Interviewer: The starting design is a nanobody against a DUF695 domain-containing protein from Lysobacter psychrotolerans.

The target is: MVDATMASNLNWTSASHEGDDGISTVRLRQLDASFNFRALPERLNLLWNGADTDAGRDAMARFEQRVLARLANDEDTALVLVFVEPDHGEFVFHSRSTTAFLAMLESLEQESAPYPIEIDHESDPDGQFYRDYAAELRG

The binder is: QVQLQESGGGLVQPGGSLRLSCAASGDISKIFKVGWYRQSPGKQRELVATIDRYGSTYHVYSVKGRFTISRENAKNAWYLQMNSLKPEDTGVYYCHASFLPLGESWGQGTQVTVSS

Here is the predicted structure of the unmutated complex.
Amino acid sequence: MVDATMASNLNWTSASHEGDDGISTVRLRQLDASFNFRALPERLNLLWNGADTDAGRDAMARFEQRVLARLANDEDTALVLVFVEPDHGEFVFHSRSTTAFLAMLESLEQESAPYPIEIDHESDPDGQFYRDYAAELRG
Amino acid sequence: QVQLQESGGGLVQPGGSLRLSCAASGDISKIFKVGWYRQSPGKQRELVATIDRYGSTYHVYSVKGRFTISRENAKNAWYLQMNSLKPEDTGVYYCHASFLPLGESWGQGTQVTVSS
């Protein structure tokens, strides 16, 4: 049975392992063969600091849901990987540009506290970060 | 198997510098990201900085501008340059490697003490 929240989810491959400090999880978005990384050449690694409390993890989950809703029909930005570590999360996006990515972030519903995020940006027009994970997780 | 060996910890006065090193041995072909974590007495181990195989780095806000993570591919080694050290930087510093697609390895830790 699929509930309403799962009916709206993208196709993901998930894997987890138990580490010394807790469970680590990676979720890889299943991209179809027509997905064009060169149209979205900028990789943005968004680190969510503060996943070591229930409140922080809940806030991170709400953030992810807002991102997924905002990106449902977006052609300028795609979320391709999510890492959840015991003390932080990492969201990996590909976007047409840093400007498009920041506009997407600015459009999200705000909470009373600022999102605890840091962002790094690299050019990755071949999608190599994603492709390396996809090759290993599908293997 | 990958084994990580830290070195470079010690006792230093406030404002001083230390350079931590992490050397990896074994099958390093799957190392995806290397990080430095620290643990202060009575606290959980927390992320300090990371560098991945594609050049992305992250430094937590409390160390940004003072600490720099770097990699030397020829030696399978990673470094944490720590400048302008403060007493609150005191703790055990661990090297951590994450692997494609899953898994991790931790070093044994090296003590850093910042005290007059």

Numbering each chain sequentially, how does the binder sit?

Designer: Its CDR loops meet the target's helical stretch from Q128 to L137 and several strands, where binder K33 pairs with target E90. The framework adds contacts along the strands and loops. All structures and binding changes here are computed, with no measurement to confirm them.

Interviewer: Binder F32 rests against target F129 and Y133. Does F to M at position 32 reduce affinity?

Designer: No, it raises predicted affinity and becomes the baseline. Methionine keeps both contacts and adds target D132. The pose shifts: binder D52 pairs with target R43, and binder R45 trades target D21 for D87. A flexible side chain may settle better against the helix.

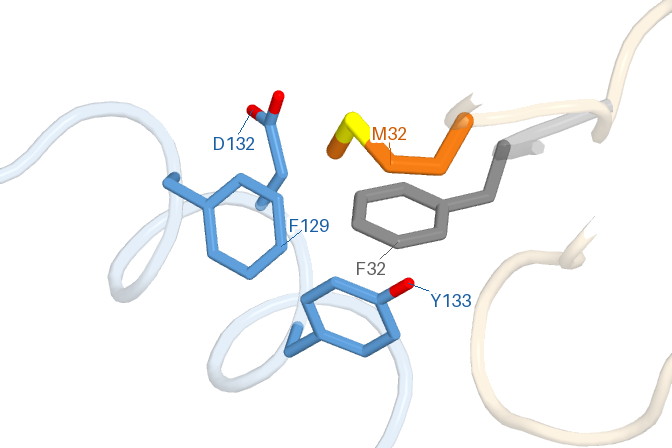
F to M at position 32, with the old side chain gray, the new one orange, and target F129, D132 and Y133 blue. The close-ups each come from a single predicted structure, whose polar contacts are dashed; the description keeps to bonds found in a majority of the models.

Interviewer: G103 in CDR3 grazes target S24 and E85. Might G to L at position 103 bind more poorly?

Designer: Yes, far poorer binding is expected. No reliable pose emerges, perhaps because leucine lacks room.

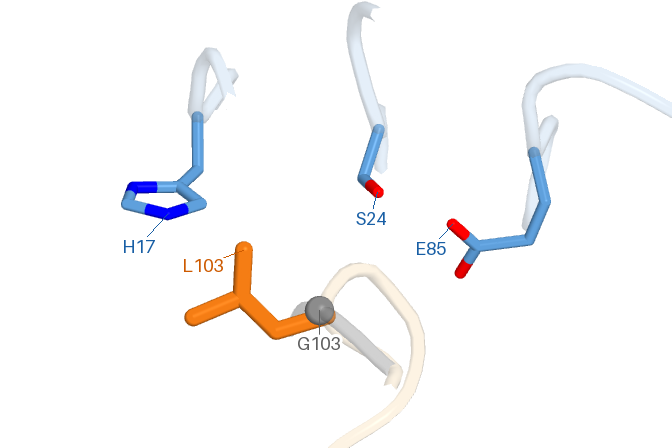
G to L at position 103, overlaid on the earlier pose, with target H17, S24 and E85.

Interviewer: K33 in CDR1 forms a salt bridge with target E90. True or false: K to N at position 33 costs binding.

Designer: True, the predicted loss is large, and the binder's placement becomes uncertain. Short, neutral asparagine probably cannot replace that charge pair.

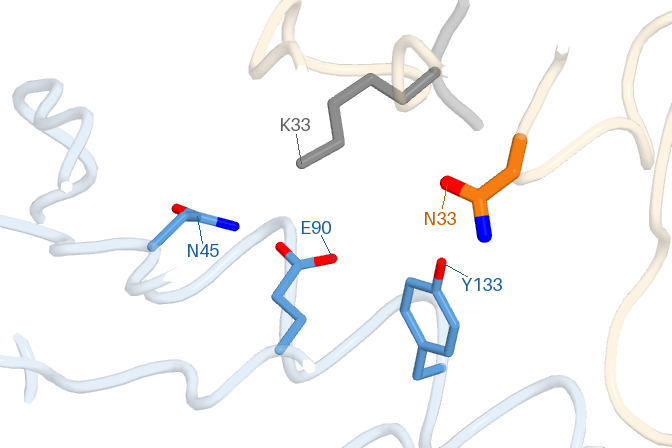
K to N at position 33, with target N45, E90 and Y133.

Interviewer: L100 in CDR3 lies against target D132, Y133 and E136. What would you anticipate from L to F at position 100?

Designer: A steep predicted decline, with no dependable pose. The ring may be too bulky against this helix.

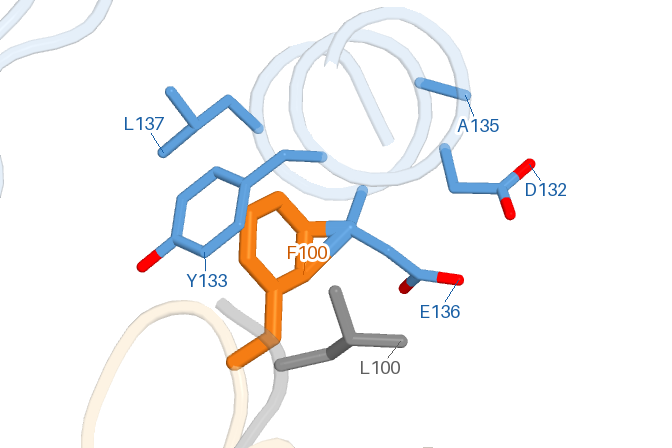
L to F at position 100, with target D132, Y133 and E136.

Interviewer: H96 in CDR3 only brushes target H88. Does H to N at position 96 reduce affinity?

Designer: No, predicted affinity is about level, and the baseline stays. Asparagine makes no lasting contact, suggesting the histidine contributes little.

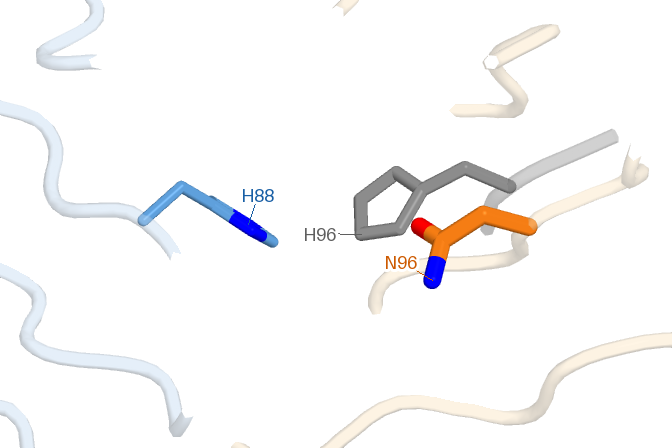
H to N at position 96, with target H88.

Interviewer: L102 in CDR3 sits on target strand residues A15, S16, H17 and V26. Might L to F at position 102 bind more poorly?

Designer: Yes, poorer binding is expected. Phenylalanine keeps those partners and adds target L137, so contacts alone don't explain the decline.

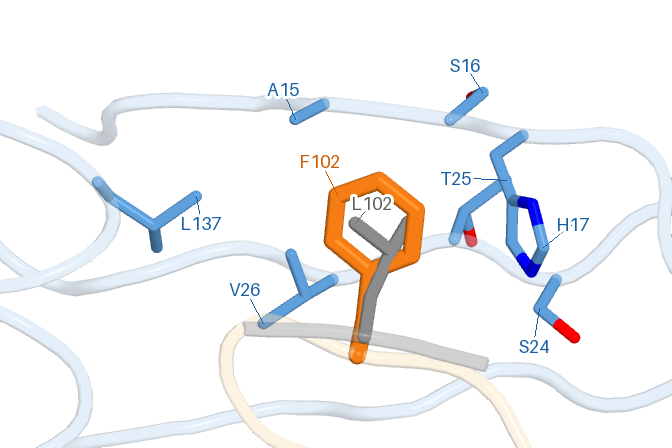
L to F at position 102, with target A15, S16, H17, V26 and L137.

Interviewer: T57 in CDR2 has no stable target contact in the baseline. True or false: T to A at position 57 costs binding.

Designer: False; a large gain is predicted, making this the baseline. The alanine's backbone hydrogen-bonds to target D120. The pose shifts, returning binder R45 to target D21, and binder L47 to target D87 and H88. A smaller side chain may let the backbone approach the target strand.

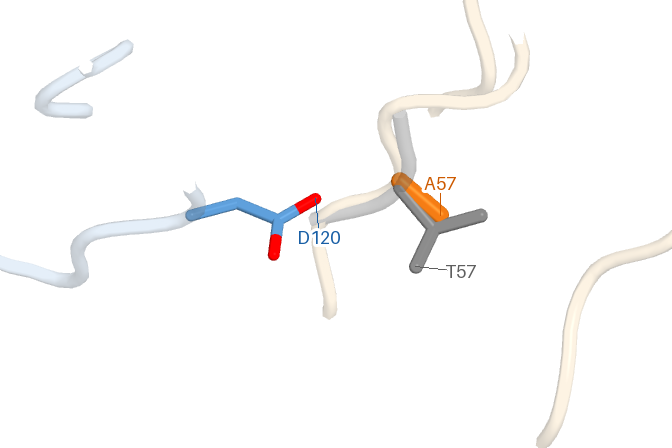
T to A at position 57, with target D120 and the old binder overlaid on the new pose.

Interviewer: E104 in CDR3 hydrogen-bonds to the backbone of target D20, close to its negative charge. What would you anticipate from E to R at position 104?

Designer: A large predicted decline. Arginine forms salt bridges with target D21, E85 and D87, but the D20 bond disappears, as do the links from binder R45 to target D21 and binder L47 to target D87. It may compete for partners the framework already uses.

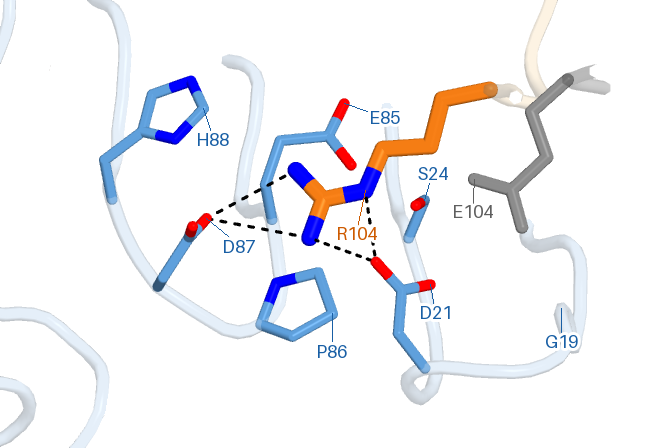
E to R at position 104, with target D21, E85, P86 and D87.

Interviewer: Binder L100 now touches target D132 and Y133. Does L to F at position 100 reduce affinity on this baseline?

Designer: Yes, predicted affinity again falls sharply. The ring touches target Y133 and E136, while binder D52 loses target R43 and F129. The extra bulk seems to disturb neighbouring contacts.

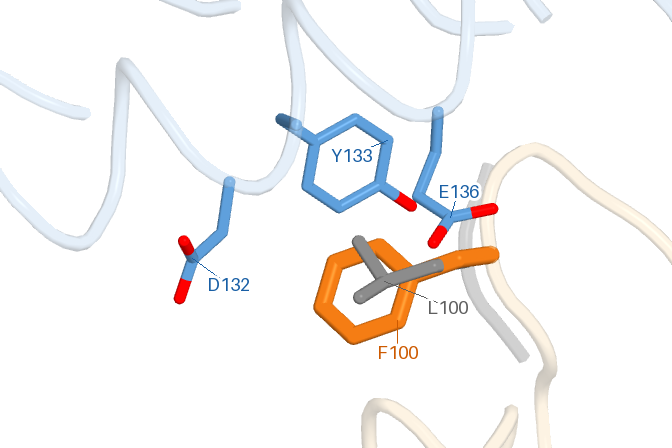
L to F at position 100, with target D132, Y133 and E136.

Interviewer: Y58 in CDR2 leans on target L47. Might Y to I at position 58 bind more poorly?

Designer: No; it is predicted to bind better and becomes the baseline. Isoleucine contacts target N45, L47, E118 and D120, so a compact, branched side chain probably fits these strands more closely.

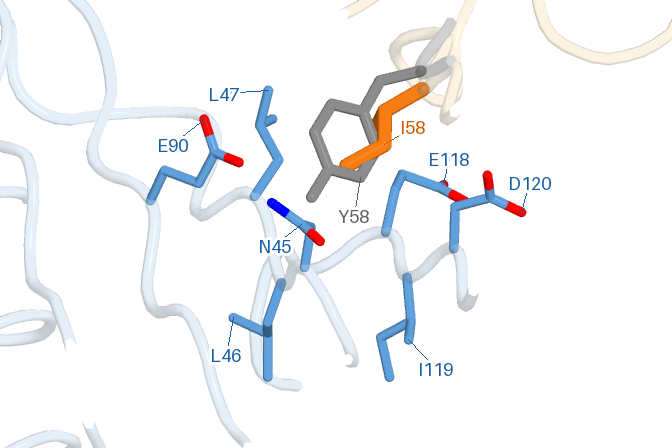
Y to I at position 58, with target N45, L47, E118 and D120.

Interviewer: Binder L102 still covers target A15, S16, H17 and V26. True or false: L to I at position 102 costs binding.

Designer: False; modelled binding is about the same, and leucine stays. Isoleucine adds target S24 and T25, but binder L100 loses target E136 and binder W106 loses target D20, perhaps cancelling the gain.

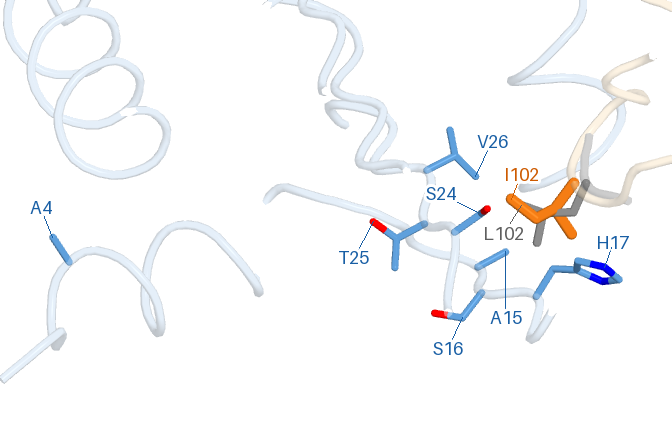
L to I at position 102, with target A15 to H17 and S24 to V26.

Interviewer: Binder K33 still pairs with target E90. What would you anticipate from K to L at position 33?

Designer: A severe predicted decline, without a trustworthy pose. Both polar and hydrophobic neutral replacements fare badly, which points to the positive charge.

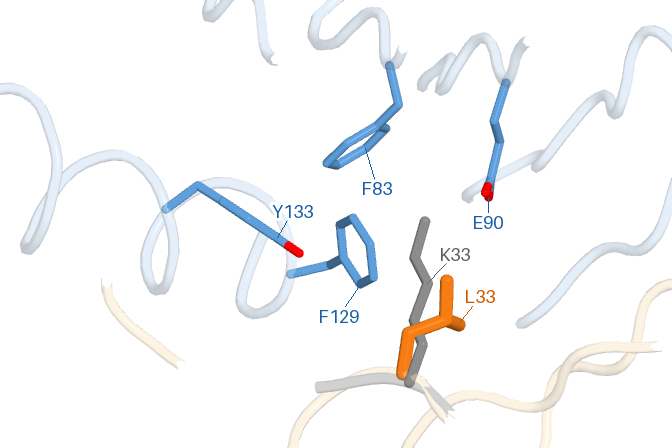
K to L at position 33, overlaid on the earlier pose, with target F83, E90, F129 and Y133.

Interviewer: Binder G103 now skims target V2 and H17. Does G to S at position 103 reduce affinity?

Designer: No, computed affinity hardly moves, and glycine stays. Serine lightly touches target H17 and is presumably small enough to fit.

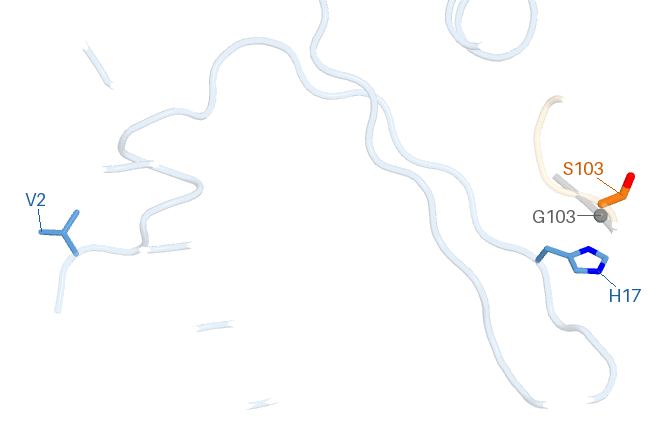
G to S at position 103, with target V2 and H17.

Interviewer: Binder I58 nestles among target N45, L47, E118 and D120. Might I to W at position 58 bind more poorly?

Designer: Yes, much poorer binding is expected. Tryptophan keeps only target L47 and E118, probably because its broad rings cannot sit as closely.

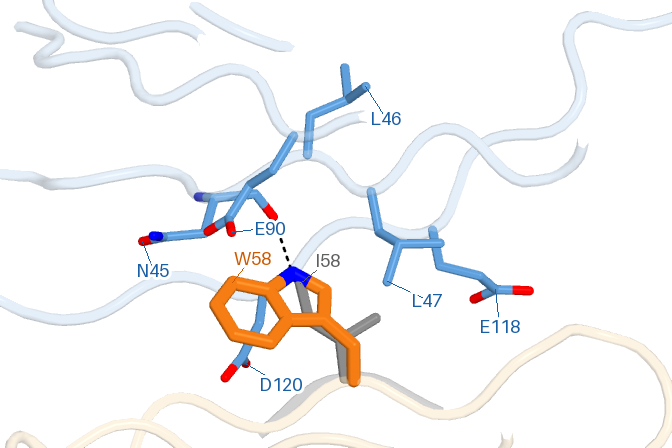
I to W at position 58, with target N45, L47, E118 and D120.

Interviewer: Y54 in CDR2 lies against target Q128 and F129 and hydrogen-bonds to D132. True or false: Y to N at position 54 costs binding.

Designer: True, a loss is predicted. Asparagine gives up those contacts and only grazes target R43 and E122. It is probably too short to reach the helix.

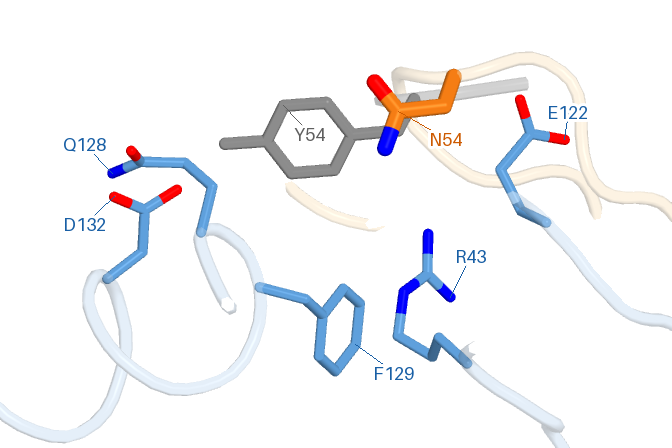
Y to N at position 54, with target R43, E122, Q128, F129 and D132.

Interviewer: With binder I58 against target N45, L47, E118 and D120, what would you anticipate from I to L at position 58?

Designer: Essentially no predicted change, so isoleucine stays. Leucine swaps target E118 for I119 and keeps the rest, suggesting either shape suits this patch.

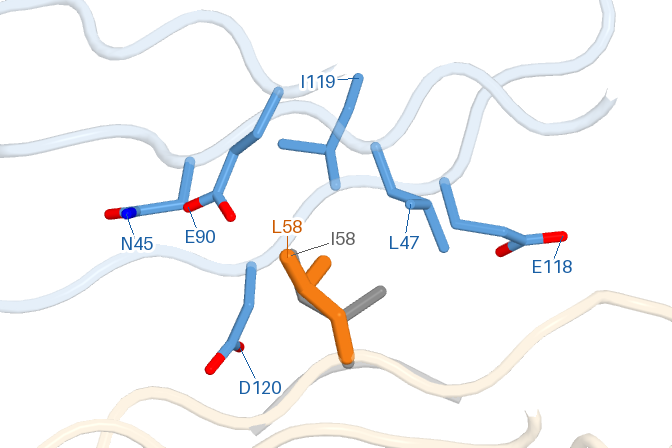
I to L at position 58, with target N45, L47 and E118 to D120.

Interviewer: Binder L102 contacts target A15, S16, H17 and V26. Does L to V at position 102 reduce affinity?

Designer: No, predicted affinity is similar, and the baseline stands. Valine loses target V26, so covering A15 to H17 may be enough.

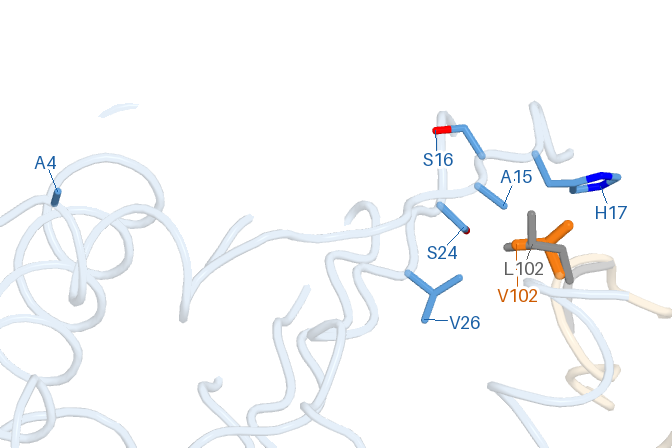
L to V at position 102, with target A15, S16, H17 and V26.

Interviewer: Which design is best overall?

Designer: The one combining F to M at position 32, T to A at position 57 and Y to I at position 58. It is predicted to bind far better than the start, with a confidently modelled interface.

Its sequence is: QVQLQESGGGLVQPGGSLRLSCAASGDISKIMKVGWYRQSPGKQRELVATIDRYGSAIHVYSVKGRFTISRENAKNAWYLQMNSLKPEDTGVYYCHASFLPLGESWGQGTQVTVSS

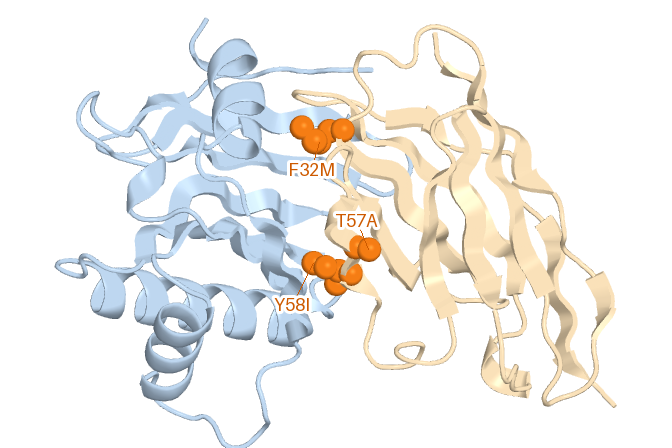
The final complex, with the target pale blue, the binder pale orange and the changed side chains as orange spheres.

Interviewer: What does this target want from a binder?

Designer: Against the target's helix, the predictions favor methionine at binder position 32, tyrosine at 54 and leucine at 100. Along the strands, they favor lysine at 33 to pair with target E90, alanine at 57 with its backbone bonded to target D120, isoleucine or leucine at 58, and leucine, isoleucine or valine at 102. They also favor keeping binder position 103 small and retaining E104 beside target D20.

They argue against aromatic rings at binder positions 32, 58, 100 and 102, a neutral residue at 33, asparagine at 54, bulk at 103, and arginine at 104, despite the salt bridges it adds.